# Nanobody design against an aminomethyltransferase folate-binding domain-containing protein from Chloroflexota

Target sequence: MKKQPIKNSALNFSLIENGAAMIEHDGWNIAANFGNIEDELNAANNSVAISDISSLSKYKIYMPKLNDFLVRNGDDLRIGEVRKDNLTDHSHTVVHTTARLSIDELWVTSKTSRSSEKIKATYSNHDSGVELFEMTSALTGIRILGPDATLLLSELTDLNIGLNALRNLTTAQSMFLQVHGLLIRNDLINTPTYDLFIDRSYGIYAWEAIMDLGARHNAKLVGVECINQLESNI

Starting nanobody, numbered sequentially along the chain: QLQLVESGGGLVQAGGSLRLSCTASGSVEVMGWFRQGPGKEREFVAYIVTIIDRTYYADSVKGRFTISRDNAKNTLYLQMNSLKSEDTAVYYCAAIGDDPSDLDIVWGKGTRVTVSS

Structure prediction before any mutation:
Amino acid sequence: MKKQPIKNSALNFSLIENGAAMIEHDGWNIAANFGNIEDELNAANNSVAISDISSLSKYKIYMPKLNDFLVRNGDDLRIGEVRKDNLTDHSHTVVHTTARLSIDELWVTSKTSRSSEKIKATYSNHDSGVELFEMTSALTGIRILGPDATLLLSELTDLNIGLNALRNLTTAQSMFLQVHGLLIRNDLINTPTYDLFIDRSYGIYAWEAIMDLGARHNAKLVGVECINQLESNI
Amino acid sequence: QLQLVESGGGLVQAGGSLRLSCTASGSVEVMGWFRQGPGKEREFVAYIVTIIDRTYYADSVKGRFTISRDNAKNTLYLQMNSLKSEDTAVYYCAAIGDDPSDLDIVWGKGTRVTVSS
């Protein structure tokens, strides 16, 4: 049987240049670690960790009567809010993140593409003119987490005072490094955690600026092994 | 389908120079050179990010190798100076295209560089 092509982030060559040990996961080449997981965990807990999350499955959902759908399902998600959901699929629990972007728009992310059929079924079988856009390959995702993550993020956006007031489990769309981006705050380990999604064509530009600014905050690049270990302590 | 065609490999004496070329058939986000020496794993050499036109090098080649690109010809170059026996390897051009529907790494067939003492 022919193997399927392996997907790569726009940041892939940068990950390799920075010493990533690459693994295949869910059809993507991703960084497992950068040579020292203890240093990565230390950065996440005490300074700043930066991660390429471009492989995160991403869906944008447009639903003209979204409020009626949410009410019908006992769901009170408000505009600008983020919710974490646990789904059990074949004896595995997978965390999904759902953000309400506007009156008629949802943003859904998942750590695995295996949940994609259930996500599509949840939304595509309803009475309204629902449009679901698979965004995974179109966007670069960058996670910034740690005690100093908010300070670093504030240096990426020139005058967005709302950023400093962005509480856990909220989302905003704004300009970051003069590029339009979607920001989701969803704290890991009770430390500030920000997921920034931008058009893939600007991914390396943003990545390099974030790494450059991160140097003065003792930022470390971290892989999926570090992130998984942090998540298992929640 | 993105394709890469390499040229320029050969036999060269230590201390000598060689220039590798790689032409891409389409638009790319990033292009670079990797190499695989005898009995070794493939390793990073240098790359260029096309949209910001910035270059990056492995520590082992800094100051000796120069990567450059001719955008009009869609061609990547690797100028290798002060060659050492440890630079002996098959050199592979690699690229990632700018089409979100095709995110695979495209590899050239490789070109052999042999540095004799």

All structures and effects on binding described here are computed predictions, and none has been tested experimentally.

## The Phe13 helix and the loop before it

The first step combines the binder substitutions Tyr47Arg, Val49Trp, Tyr56Lys and Pro100Tyr. In the starting design, our initial baseline, Tyr47 lies against the target's Phe13, Ser14 and Glu17. Val49 meets target Ile204, Tyr56 meets Glu17 and Glu208, and Pro100 meets Ser137. Carrying all four, the nanobody is probably a far weaker binder. It has no reliable modeled position on the target, no single substitution can be blamed, and the set is dropped.

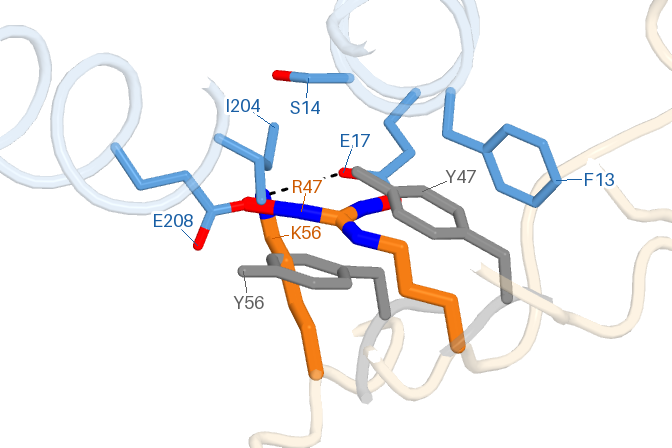
Tyr47Arg and Tyr56Lys near target Phe13, Glu17 and Glu208, with old side chains in gray, new ones in orange and target residues in blue. Each close-up shows one of several predicted models, with close polar atoms joined by dashes; the description keeps to bonds found in a majority of the models.

Ile105Thr changes a residue that rests against Asn8 in the target's loop. In our computational screen, it is predicted to weaken binding, so Ile105 stays. The binder's placement becomes uncertain, perhaps because the smaller, polar threonine covers the loop less well.

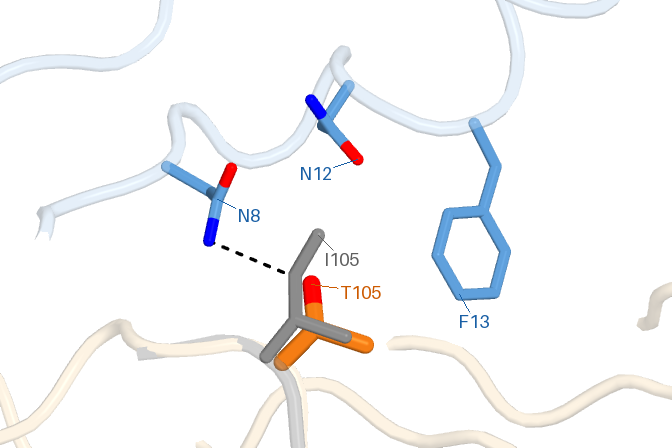
Ile105Thr beside target Asn8, Asn12 and Phe13.

Tyr47Leu replaces the ring lying across target Phe13, Ser14 and Glu17. When it is applied, the modeled binding should weaken sharply, and the baseline stands. No dependable arrangement of the complex emerges, which suggests that hydrophobicity alone cannot replace tyrosine's flat ring and hydroxyl.

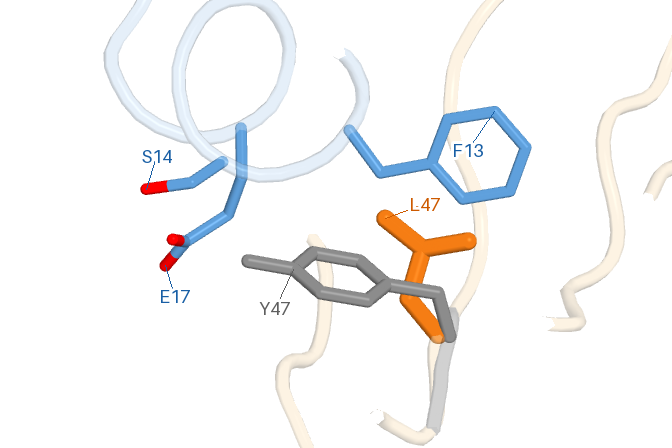
Tyr47Leu, overlaid on the baseline complex, with target Phe13, Ser14 and Glu17.

## The surface from Arg200 to Glu208, and neighboring Glu17

Glu29Ile removes a carboxylate that forms a salt bridge with target Arg200. Modeling suggests that the binder gains a great deal of affinity, and this design becomes the baseline. Ile29 lies against Arg200 and Ser201. Elsewhere, binder Arg54 gains a salt bridge to target Asp212, and binder Ile96 reaches Ala10. An exposed salt bridge often barely repays the cost of shedding water, so nonpolar contact with the arginine's long side chain may serve better, although the new contacts elsewhere could also contribute.

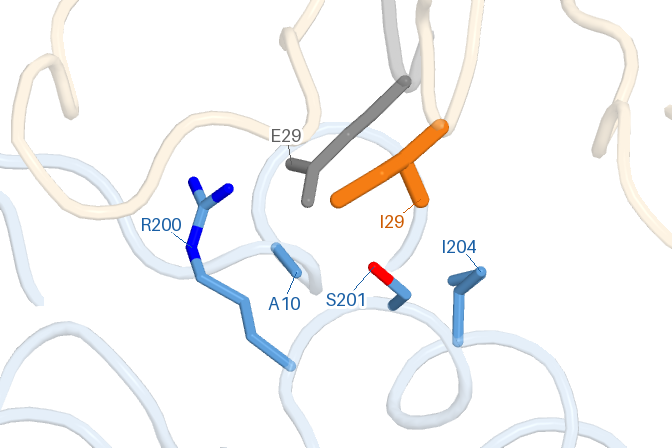
Glu29Ile among target Ala10, Arg200, Ser201 and Ile204.

Tyr47Val shortens a residue that still touches target Phe13, Ser14 and Glu17, and in this baseline also hydrogen-bonds to Glu17 and Glu208. With valine, the nanobody is predicted to be a much weaker binder, so tyrosine is kept. As with leucine, the binder cannot be placed reliably, plausibly because an aliphatic side chain supplies neither the ring's breadth nor its polar tip.

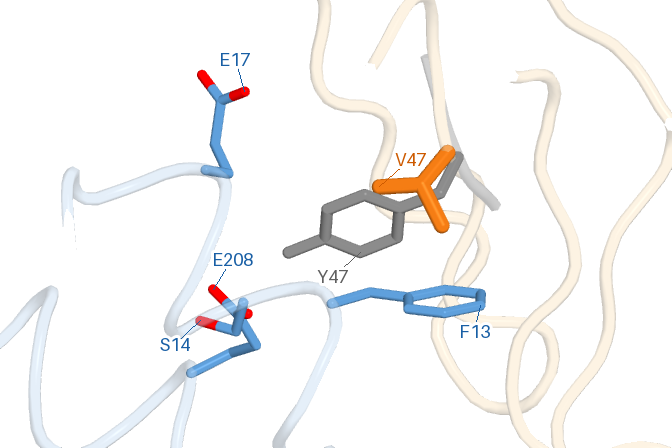
Tyr47Val with target Phe13, Ser14, Glu17 and Glu208.

Ile51Leu moves the branch point of a side chain now touching target Tyr202. The screen predicts stronger binding, and Leu51 joins the baseline. It contacts both Tyr202 and Tyr205, so branching farther from the backbone probably fits this pair of rings better.

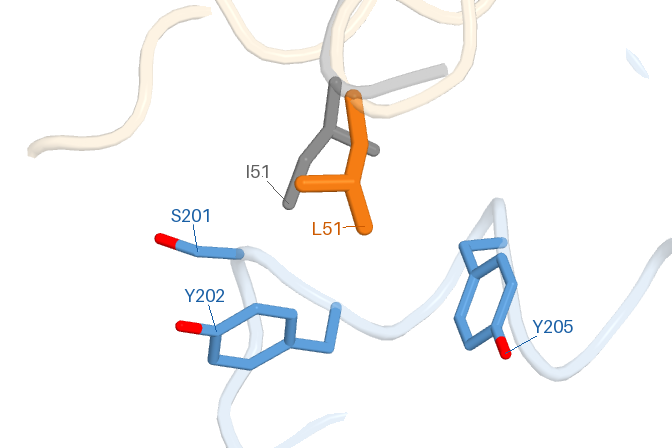
Ile51Leu beside target Ser201, Tyr202 and Tyr205.

The next step combines Leu51Tyr, Ile52Val, Tyr56Asp and Ala94Val. On the target, Leu51 touches Tyr202 and Tyr205, Ile52 touches Tyr205, Tyr56 touches Glu17 and Glu208, and Ala94 touches Phe13. When these are applied, binding is expected to weaken greatly, and none is kept. Tyr51 only grazes Ser201, Val52 has no lasting contact, and binder Gly97 loses a backbone hydrogen bond to Arg200, while Val94 still meets Phe13. Asp56 puts a negative charge near both target glutamates. Repulsion and lost packing are both plausible causes, but their shares cannot be separated.

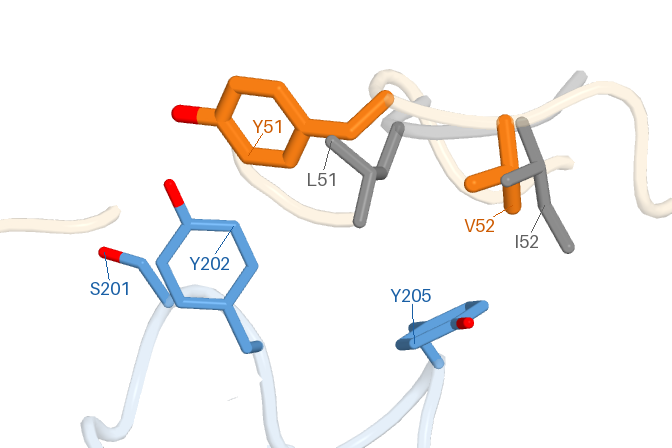
Leu51Tyr and Ile52Val with target Ser201, Tyr202 and Tyr205.

Tyr47Trp, Ile52Val, Tyr56Met and Leu103Ser also come together. The first three positions have the contacts just described. Leu103 sits among target Lys7, Trp28, Ser137 and Arg200, with its backbone hydrogen-bonded to Asn8. Modeling suggests a large loss of affinity, and the baseline is unchanged. Trp47 makes broad contact but hydrogen-bonds only to Glu17, Val52 still touches Tyr205, and Met56 loses Glu208. Ser103 keeps Lys7 and one bond to Asn8 and hydrogen-bonds to Ser137, but gives up Trp28 and Arg200. The losses at 56 and 103 may outweigh gains such as a salt bridge from binder Arg54 to Glu208, though no substitution is isolated.

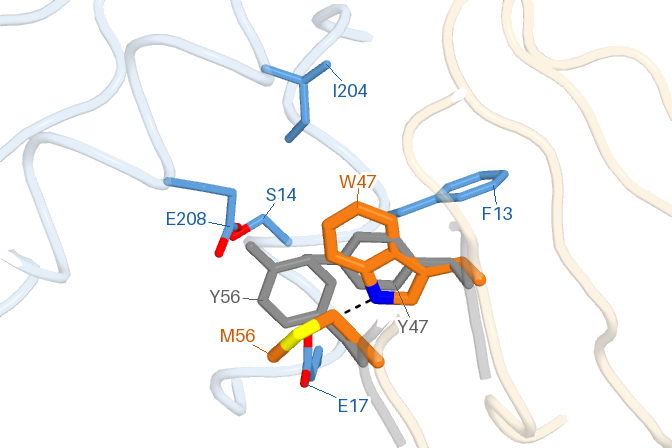
Tyr47Trp and Tyr56Met near target Phe13, Glu17, Ile204 and Glu208.

Val49Thr swaps a methyl for a hydroxyl in a residue touching target Ile204. Carrying it, the nanobody is predicted to bind about as well as the baseline, which keeps valine. Threonine preserves the Ile204 contact, probably because the two are so similar in shape. Among other small shifts, binder Tyr47 loses its hydrogen bond to Glu208, suggesting that this bond is dispensable.

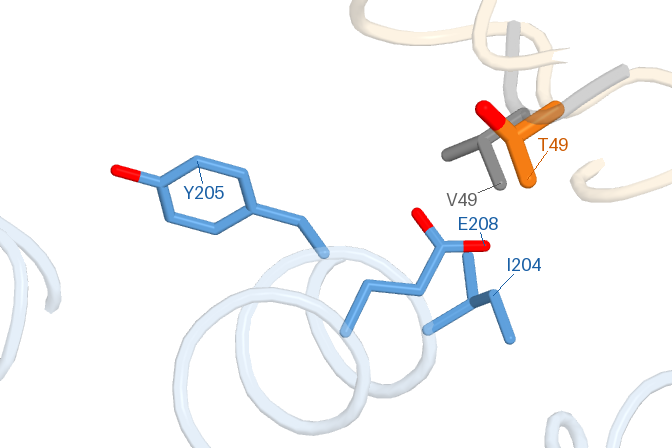
Val49Thr beside target Ile204, Tyr205 and Glu208.

## The patch around Ala10 and Phe13

Ile96Leu reshapes a side chain resting on target Ala10 and Phe13. In the screen, predicted binding is essentially unchanged, and the baseline stays. Leucine keeps both contacts, so the exact branching seems unimportant here.

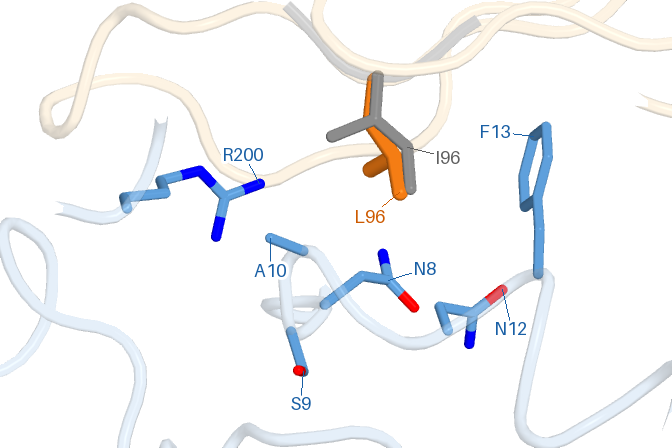
Ile96Leu with target Ala10, Phe13 and their neighbors.

Ile96Lys puts a positive charge at the same Ala10 and Phe13 contact. With it applied, modeled binding should weaken severely, and it is set aside. The binder adopts a different pose, in which Lys96 hydrogen-bonds to the backbone and side chain of target Asn228. The original site probably accommodates a charge poorly, with nonpolar partners and target Arg200 nearby.

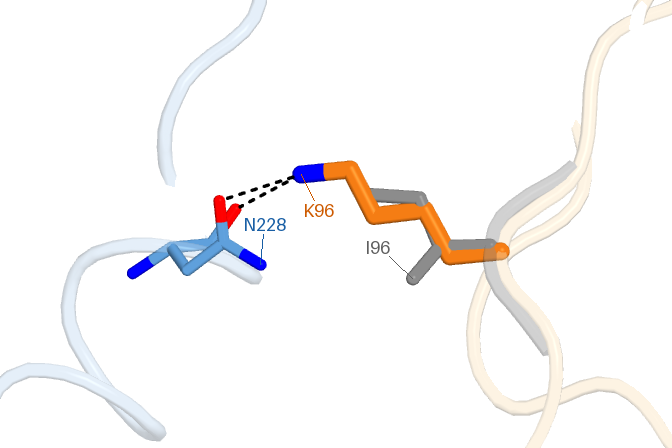
Ile96Lys with target Asn228, the baseline binder overlaid on the variant's pose.

Ile96Gln offers target Ala10 and Phe13 a neutral amide instead. Modeling suggests that the binder retains about the same affinity, and Ile96 remains in the baseline. Gln96 loses Ala10 but keeps Phe13 and hydrogen-bonds to the backbone of target Ser9. Polarity therefore seems tolerable when it is uncharged and finds a partner.

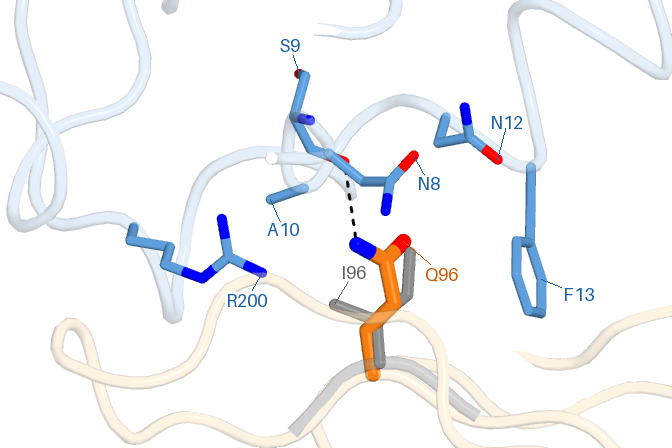
Ile96Gln near target Ser9, Ala10 and Phe13.

Another step joins Val49Thr and Ile96Leu with Asp53Gly and Asp104Gly. Val49 touches target Ile204, and Ile96 touches Ala10 and Phe13. Asp53 has no consistent partner, and Asp104 only skims target Ile6 and Asn8. Carrying all four, the nanobody is predicted to be a stronger binder and becomes the baseline.

The substituted positions keep the same contacts. Elsewhere, binder Ile29, Val30 and Arg54 gain contact with target Arg200, Ile204 and Glu208 respectively, while Tyr47 loses its bond to Glu208. Most of these shifts also accompany Val49Thr alone, so the contacts do not clearly explain the gain. Since Val49Thr and Ile96Leu are each neutral, the glycines may help by removing negative charge or freeing the backbone, but only the combination can be credited.

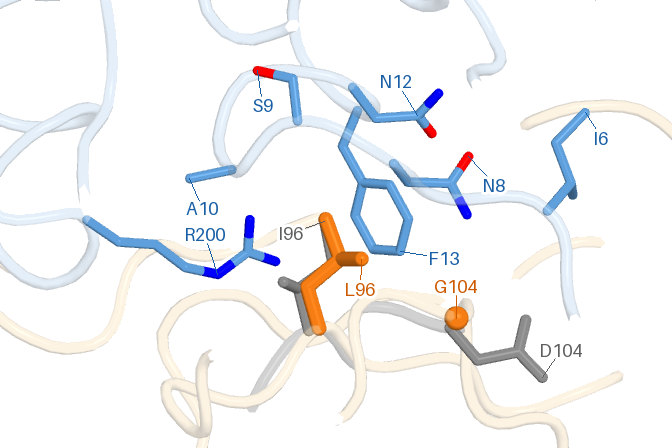
Ile96Leu and Asp104Gly with target Ile6, Asn8, Ala10 and Phe13.

## The acidic pair Glu208 and Asp212

Arg54Ser removes a side chain that lies against target Glu208 and forms a salt bridge with Asp212. The screen predicts little change in binding, and Arg54 stays. Ser54 hydrogen-bonds to Glu208, which may offset the loss, or the salt bridge may contribute little.

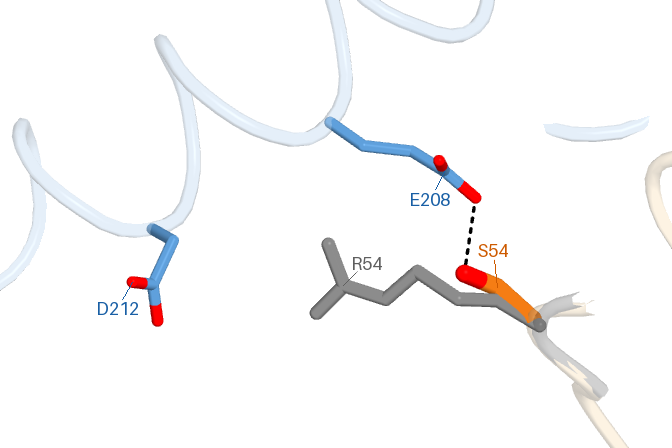
Arg54Ser beside target Glu208 and Asp212.

## What the target wants from a binder

The best design carries Glu29Ile, Val49Thr, Ile51Leu, Asp53Gly, Ile96Leu and Asp104Gly. It is predicted to bind far more strongly than the starting nanobody, and its interface is modeled with confidence.

Final sequence: QLQLVESGGGLVQAGGSLRLSCTASGSVIVMGWFRQGPGKEREFVAYITTLIGRTYYADSVKGRFTISRDNAKNTLYLQMNSLKSEDTAVYYCAALGDDPSDLGIVWGKGTRVTVSS

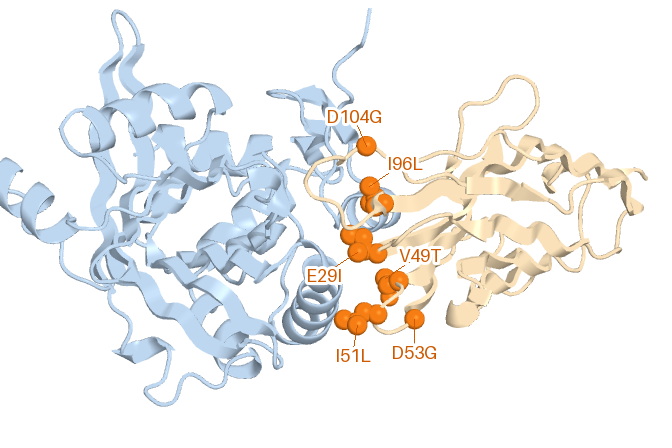
The final complex, with the target in pale blue, the binder in pale orange and side chains that differ from the start as orange spheres.

The predictions favor largely nonpolar coverage of two helical surfaces. Binder Val30, Phe34, Tyr47, Ala94, Leu96 and Ile105 surround target Phe13, while Ile29, Thr49, Leu51 and Ile52 cover the stretch from Arg200 to Tyr205. Backbone hydrogen bonds from binder Gly97 to Arg200 and from Leu103 to Asn8 accompany this packing.

Single substitutions favor isoleucine over glutamate at binder position 29, tyrosine over aliphatic residues at 47, leucine over isoleucine at 51, and isoleucine over threonine at 105. Position 49 accepts valine or threonine, 54 accepts arginine or serine, and 96 accepts isoleucine, leucine or glutamine. Support for keeping Ile52, Tyr56, Pro100 and Leu103, and for glycine at 53 and 104, comes only from combined substitutions. The predictions argue against lysine at 96 and, less directly, against a negative charge at 56, facing the target's Glu17 and Glu208.